# Fitting an antibody to a bacterial transferase

A lone tryptophan sits in a loop of our target site, a few residues along from a run of charged side chains. It belongs to leucyl/phenylalanyl-tRNA--protein transferase (aat) from Deinococcus radiodurans, and the binder is an antibody Fv. All structures and outcomes here are computed predictions, plausible but untested by experiment.

Target: MLAHMPAARTFLQHPDPLTREIAEGYAGGSFLMDNGDGLRWYGVPGRALVPLTEDAGLHVARRMRRELKHFRPSVDLAFDEVIAGCRGHLPGSPERDGEWISDELVEIYQHLHTTGLAHSFEVWQGDELAGGVLGLALGGAFIAESKFHRLTNGSKAALIHLAEHLDRQGFALLDAQIQNPHLATLGVYEVTDKEYRRLLRRALALDVEL

Starting binder: VH: QVQLQESGPGLVKPSQTLSLTCSFSGFSLSTEGVGVGWIRQPSGKGLEWLAYIYWDDDKSYNPSLKSRLTISKDTSKNQVSLKITSVTAADTAVYFCARDLEYDFRGWREFDYWGQGTLVTVSS VL: DIQMTQSTSSLSASVGDRVTITCRASQGISNYLSWYQQKPGKAVKLLIYAASTLQSGVPSRFSGSGSGTDYTLTISSLQQEDFATYFCQQYYKYPWTFGQGTKLEIK

Here is the predicted structure of the unmutated complex.
Amino acid sequence: MLAHMPAARTFLQHPDPLTREIAEGYAGGSFLMDNGDGLRWYGVPGRALVPLTEDAGLHVARRMRRELKHFRPSVDLAFDEVIAGCRGHLPGSPERDGEWISDELVEIYQHLHTTGLAHSFEVWQGDELAGGVLGLALGGAFIAESKFHRLTNGSKAALIHLAEHLDRQGFALLDAQIQNPHLATLGVYEVTDKEYRRLLRRALALDVEL
Amino acid sequence: QVQLQESGPGLVKPSQTLSLTCSFSGFSLSTEGVGVGWIRQPSGKGLEWLAYIYWDDDKSYNPSLKSRLTISKDTSKNQVSLKITSVTAADTAVYFCARDLEYDFRGWREFDYWGQGTLVTVSS
Amino acid sequence: DIQMTQSTSSLSASVGDRVTITCRASQGISNYLSWYQQKPGKAVKLLIYAASTLQSGVPSRFSGSGSGTDYTLTISSLQQEDFATYFCQQYYKYPWTFGQGTKLEIK
Repeated sequence: MLAHMPAARTFLQHPDPLTREIAEGYAGGSFLMDNGDGLRWYGVPGRALVPLTEDAGLHVARRMRRELKHFRPSVDLAFDEVIAGCRGHLPGSPERDGEWISDELVEIYQHLHTTGLAHSFEVWQGDELAGGVLGLALGGAFIAESKFHRLTNGSKAALIHLAEHLDRQGFALLDAQIQNPHLATLGVYEVTDKEYRRLLRRALALDVEL
Repeated sequence: QVQLQESGPGLVKPSQTLSLTCSFSGFSLSTEGVGVGWIRQPSGKGLEWLAYIYWDDDKSYNPSLKSRLTISKDTSKNQVSLKITSVTAADTAVYFCARDLEYDFRGWREFDYWGQGTLVTVSS
Repeated sequence: DIQMTQSTSSLSASVGDRVTITCRASQGISNYLSWYQQKPGKAVKLLIYAASTLQSGVPSRFSGSGSGTDYTLTISSLQQEDFATYFCQQYYKYPWTFGQGTKLEIK
């Protein structure tokens, strides 16, 4: 089975034990966080998925489509800044209520970035980092871990640009993990854990790049 | 300082439309991630979510009440309004508005600041 | 929908008592739980989020604990101003839902 999953195989068979362990957890449908009691693996009964296109259900209002033109997307240009933004530590970022991204998890994300599993997706206005998404790319699945904005609509623009980028790159799955009412208005939908694992297995078989 | 305050008619007759206004200060609905929601509490009963509206004008309604609810905002006045049509005695409750923040995929908490509530009685 | 149940509707206690209030979810909610304090005529206050994280400005006598389906709010030494109604709310799965409330009364 692993021999026909080239991108996911890279991480599931990675020589670095930590990268291999984290990839295995996410490939199994779990995700990692620290809710104040140390790092733990989590799962949810209703996994939240972002449609990659408007035809698939992504809702992008006409006003937002115009505003998107003012946000320039990039990949992996500001990884440490995106992490800091997701922790509420950048100037202009909103104060965060609780930090599930502990110092230990920051070190893990930084390590996974050096091995190619963890990535940042940025949006810019001029030279200003307007917002971003921190996530993992595993085969044709992108697991969105956290997002932030520094400028109004930067977080929303980052998510929409990311979905469209993933579609162009041939990804099958954008995983936002936990549903909320605002994500629902963007067309984000829930699947059962069983259906998520099925979709994930198919996505992991794809050989695509972020 | 974040503050919210509800205002409403106090008394409404059955079958009429109930109109509520939430006035707030210390934050703006033009700020990304900011929303305002309406919650009600019938006497001696639990809380019931009614509707949300967000900075980007996206809206969410309680499905059991959706056909009767309309939420809107006036960002320049720092106000959010809720209308409930065809009221009955079951709509008698204290009505609250509260701020909702949606900054991340995880770790969000519901309603960090609430108003004091306004009692609405539906009576003949 | 995830049902939130507070099995006790009222509690009597005295100033200085240690009080616990419980909340049960119909399925696991992975610590995505908040506790609120409600007093008549006053704004509802958020006390605790993420099951155990104290909101800014909330006295340290309040604490939250639990996991999975079972959560508790504890007041370690009850003060006069703590007589109120307390309710939980899950924010794990849409639609987000509330417990029925537990009224804490002076004995």

Binder residues are marked heavy or light, and numbering is sequential along each chain. Each mutant is built from and compared with the reference, the best design so far.

## The heavy-chain loops

Do heavy Trp55Gln, Asp58Tyr, Glu102Tyr and Asp104Leu leave binding better or worse?

Result: Far worse, by prediction. In the reference, heavy Asp58 and Asp104 form salt bridges with target Lys156 and Arg96, while heavy Trp55 and Glu102 hydrogen-bond to target Asn153 and Asn180. The mutant cannot be placed reliably. Losing these polar pairings is a plausible cause, though no single mutation can be blamed.

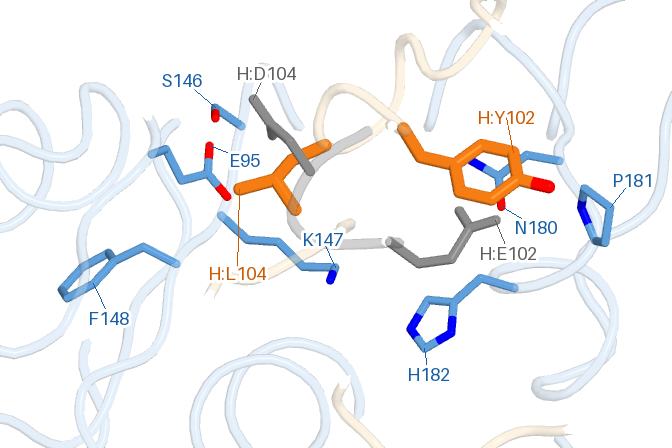
Heavy Asp104Leu and Glu102Tyr near target Ser146, Lys147 and Asn180, with old side chains gray, new ones orange and target residues blue. Throughout, dashed lines are the polar contacts of just the one model drawn; the description keeps to bonds found in a majority of the models.

Could heavy Ser30Tyr, Glu32Val and Leu101Tyr, with light Gln27Trp, cost the binder some grip?

Result: Yes, the predicted grip loosens greatly, and the binding position becomes uncertain. Heavy Glu32 normally hydrogen-bonds to the target backbone from Asn153 to Lys156, at the start of a helix, where exposed amides suit a carboxylate. Valine cannot do this. The other original residues only graze the target, although their bulky replacements may also matter.

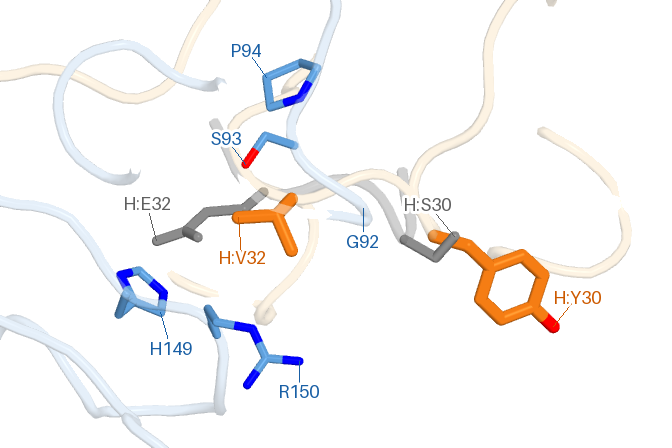
Heavy Glu32Val and Ser30Tyr, with the old binder overlaid on the new pose, near target Pro94, His149 and Arg150.

## Heavy CDR3 and light CDR2

If heavy Arg109Pro and Glu110Tyr are combined with light Ala50Lys and Thr53Lys, does binding suffer?

Result: No, predicted binding improves, and this becomes the reference. Heavy position 109 gives up its salt bridge to target Asp97, but heavy Tyr110 now rests against target Asn180. Light Lys50 hydrogen-bonds to target Asn35 and light Lys53 leans on it, where their shorter predecessors make no lasting contact. Together, these additions may outweigh the lost bridge.

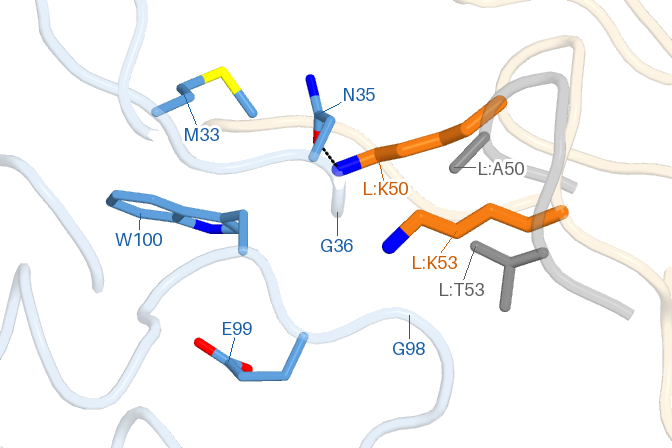
Light Ala50Lys and Thr53Lys near target Asn35, Gly36 and Glu99.

Are heavy Gly107Tyr and Tyr110Glu worth making?

Result: Not for binding; little change is expected, so the reference stays. Heavy position 107 finds no steady partner with either residue, and heavy position 110 lets go of target Asn180. Target Asn35 trades its hydrogen bond with light Lys50 for one with heavy Trp108, so gains and losses may cancel.

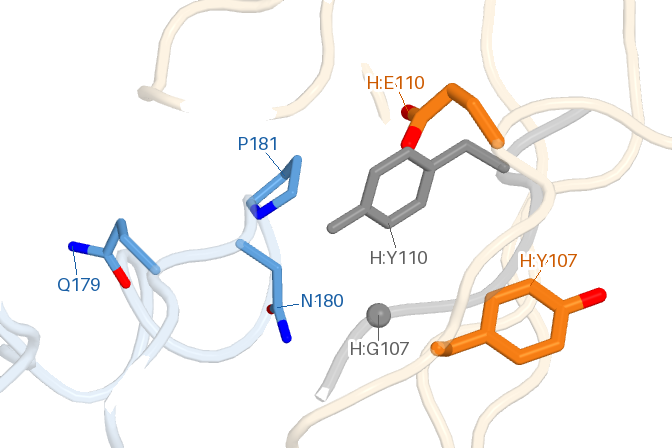
Heavy Tyr110Glu and Gly107Tyr, shown with target Gln179, Asn180 and Pro181.

## Around target Pro181

How would heavy Tyr54Gln change the interaction?

Result: It is predicted to weaken it, so the tyrosine stays. The ring lies against target Pro181 and His182. Glutamine hydrogen-bonds to target His182 and Thr185 but leaves the proline, as does heavy Tyr52. Aromatic faces fit well against proline, and the new polar contacts apparently cannot replace that fit.

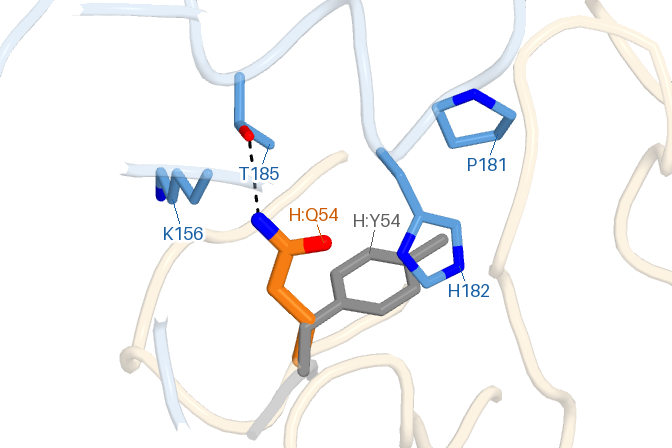
Heavy Tyr54Gln beside target Pro181, His182 and Thr185.

Does heavy Pro109Tyr bring stronger binding than the reference has?

Result: Yes, modelled binding is stronger, and the mutant becomes the reference. Proline has no lasting target contact here, whereas tyrosine reaches target Asn180. The benefit could be partly indirect, since heavy Tyr103 also settles against target His149, and light Ser30 against target Tyr42.

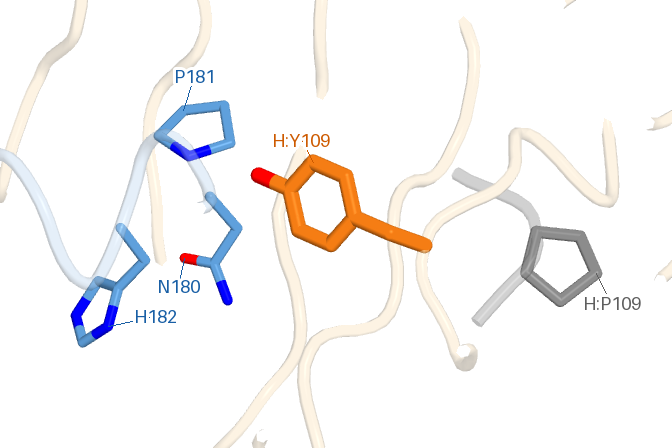
Heavy Pro109Tyr beside target Asn180, Pro181 and His182.

Is binding better or worse with heavy Tyr109Pro and Tyr110Glu plus light Tyr94Trp and Trp96Arg?

Result: Far better in the prediction, and all four carry forward. Light Trp94 keeps the tyrosine's contacts with target Gln179 and Pro181, while its backbone gains a hydrogen bond to target Glu190. The larger ring may help. Yet heavy positions 109 and 110 now lack steady contacts, and light Arg96 only skims target Asn180 and Pro181, which tryptophan lies against. The contacts do not explain so large a gain.

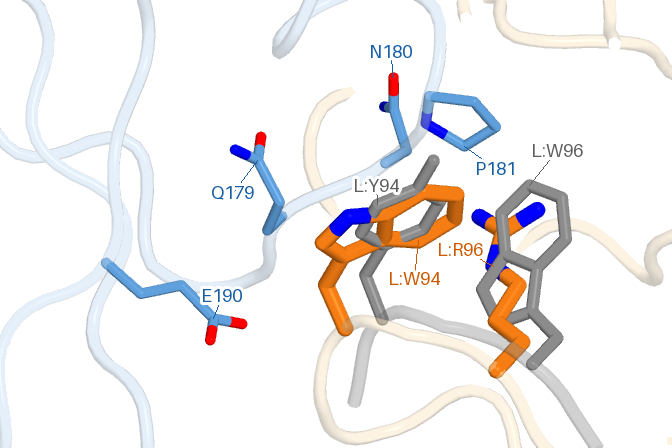
Light Tyr94Trp and Trp96Arg near target Gln179, Pro181 and Glu190.

## The pocket at target Trp100

Could heavy Arg106Tyr with light Ser30Asn loosen the binder's hold?

Result: Yes, the computed hold is much weaker, with no dependable placement. In the reference, heavy Arg106 lies along target Phe31, Met33 and Trp100 and forms a salt bridge with target Glu145, while light Ser30 touches target Tyr42. A rigid ring may fit this pocket less well than a flexible chain.

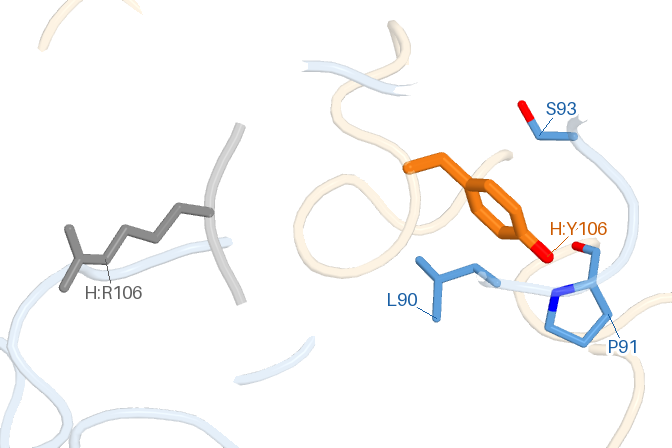
Heavy Arg106Tyr, with the old binder overlaid on the new pose, near target Leu90, Pro91 and Ser93.

If heavy Arg106Tyr comes with heavy Asp58Val and light Tyr32Arg, does binding suffer?

Result: Yes, predicted binding falls sharply, and the reference stands. Heavy Tyr106 still touches target Met33 and Trp100, but loses target Phe31, Glu145 and Gln177. Heavy Val58 cannot keep the salt bridge to target Lys156, and light Arg32 merely brushes target Met33 and Ile178, where tyrosine sits snugly. Any of these losses could contribute.

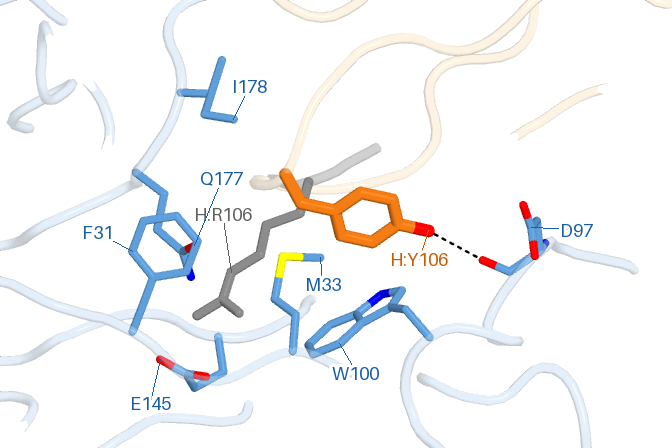
Heavy Arg106Tyr among target Met33, Asp97, Trp100 and Glu145.

## Heavy CDR2 and target Lys156

Is it worth making heavy Asp56Glu and Asp58Glu together with light Arg96Tyr?

Result: Probably, yes. A gain is predicted, and this becomes the reference. Both longer acids keep their salt bridges to target Lys156, and heavy Glu58 now hydrogen-bonds to target His59 instead of Thr185. Light Tyr96 restores aromatic contact with target Asn180 and Pro181 and hydrogen-bonds to the backbone of target Gln179. Extra reach, the ring or both may be responsible.

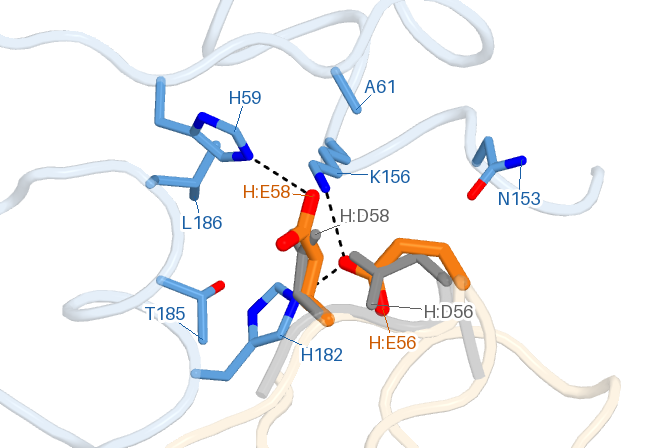
Heavy Asp58Glu and Asp56Glu near target His59, Lys156 and His182.

How would heavy Glu56Asp, Asp100Tyr and Glu110Asp alter the interaction?

Result: Its predicted strength hardly changes, so the reference stays. Heavy Asp56 still pairs with target Lys156, and heavy position 110 remains without a steady partner. Heavy Tyr100 turns a faint touch on target Pro181 into real contact and hydrogen-bonds to target Asn180, perhaps offset by heavy Glu58 losing its salt bridge.

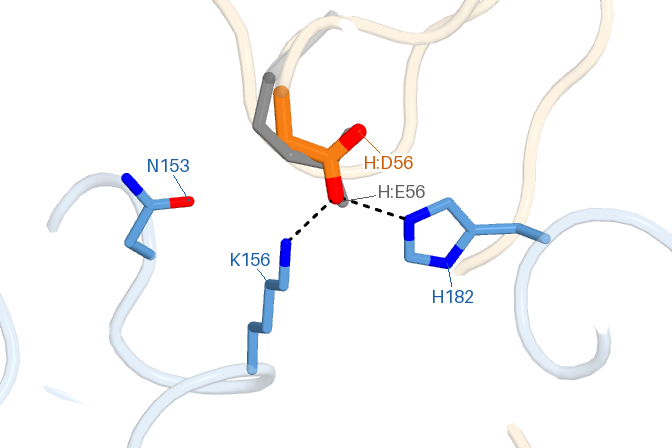
Heavy Glu56Asp beside target Asn153, Lys156 and His182.

Do heavy Glu56Asp and Glu110Asp with light Lys50Arg give stronger binding?

Result: No, computed binding roughly matches the reference, which is kept. Each mutation preserves charge and role. Heavy Asp56 holds target Lys156 and His182, light Arg50 retains the hydrogen bond to target Asn35, and heavy position 110 stays unengaged.

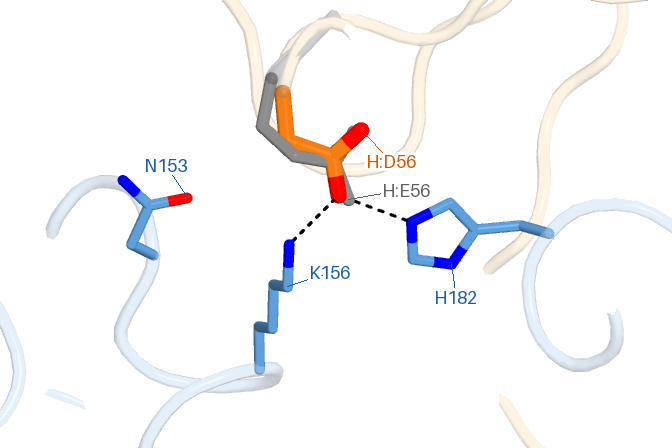
Heavy Glu56Asp in this mutant, with target Asn153, Lys156 and His182.

## The tip of heavy CDR3

With heavy Arg106Met and Trp108Gln plus light Tyr32Trp, does the binder hold the target more or less tightly than the reference does?

Result: Neither; predicted binding is about equal, and the reference stays. Heavy Met106 loses arginine's salt bridge and hydrogen bonds but still lies along target Phe31, Met33 and Trp100, suggesting that shape matters here. Heavy Gln108 loses contact with target Asp97 and Gly98, while light Trp32 adds target Tyr42 and may compensate.

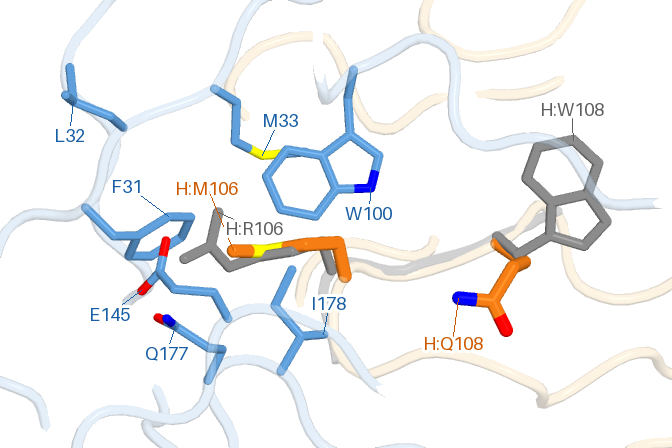
Heavy Arg106Met and Trp108Gln, shown with target Phe31, Met33, Trp100 and Glu145.

Could heavy Phe105Met and Trp108His cost some grip?

Result: No, the modelled grip stays much as before, and the reference is unchanged. Heavy Met105 keeps phenylalanine's contacts with target Ala144, Ser146, Lys147 and Ala176, though it misses target Glu145, Leu159 and Leu183. Heavy His108 retains target Asp97 but not Gly98. Another hydrophobic side chain seems adequate at heavy position 105.

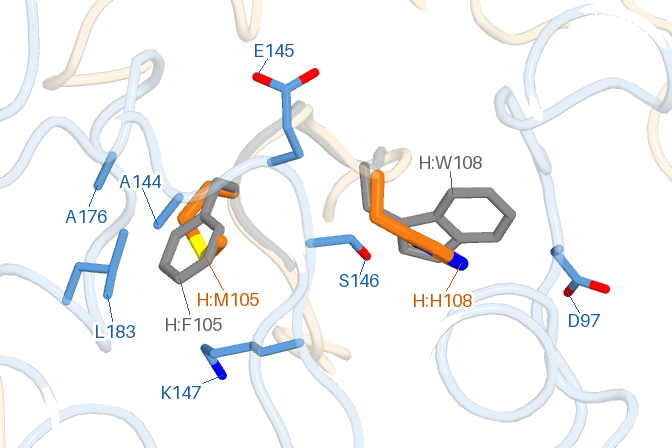
Heavy Phe105Met and Trp108His near target Asp97, Ala144, Lys147 and Ala176.

## The whole interface

The best design carries heavy Asp56Glu, Asp58Glu and Arg109Pro, with light Ala50Lys, Thr53Lys, Tyr94Trp and Trp96Tyr. It is predicted to bind far better than the start, through a confidently modelled interface.

Final binder: VH: QVQLQESGPGLVKPSQTLSLTCSFSGFSLSTEGVGVGWIRQPSGKGLEWLAYIYWEDEKSYNPSLKSRLTISKDTSKNQVSLKITSVTAADTAVYFCARDLEYDFRGWPEFDYWGQGTLVTVSS VL: DIQMTQSTSSLSASVGDRVTITCRASQGISNYLSWYQQKPGKAVKLLIYKASKLQSGVPSRFSGSGSGTDYTLTISSLQQEDFATYFCQQYYKWPYTFGQGTKLEIK

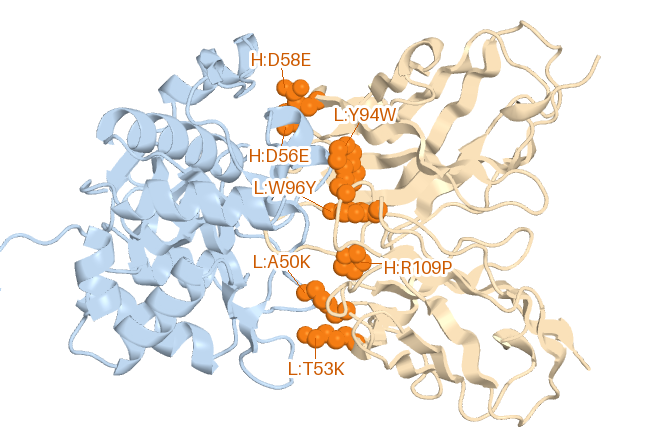
The final complex, with the target pale blue, the binder pale orange and side chains that differ from the start as orange spheres.

The predictions favor aromatic rings around target Pro181, at heavy position 54 and light positions 94 and 96. They favor acids at heavy positions 56 and 58 facing target Lys156, at heavy 32 against the helix backbone, and at heavy 104 beside target Arg96. Lysine or arginine at light 50 reaches target Asn35.

At the tip of heavy CDR3, position 105 appears to want a hydrophobic side chain, and position 106 a long, flexible one such as arginine or methionine. The changes to avoid are glutamine at heavy 54, tyrosine at heavy 106 and removal of the contacting acids, although only the first of these is tested alone.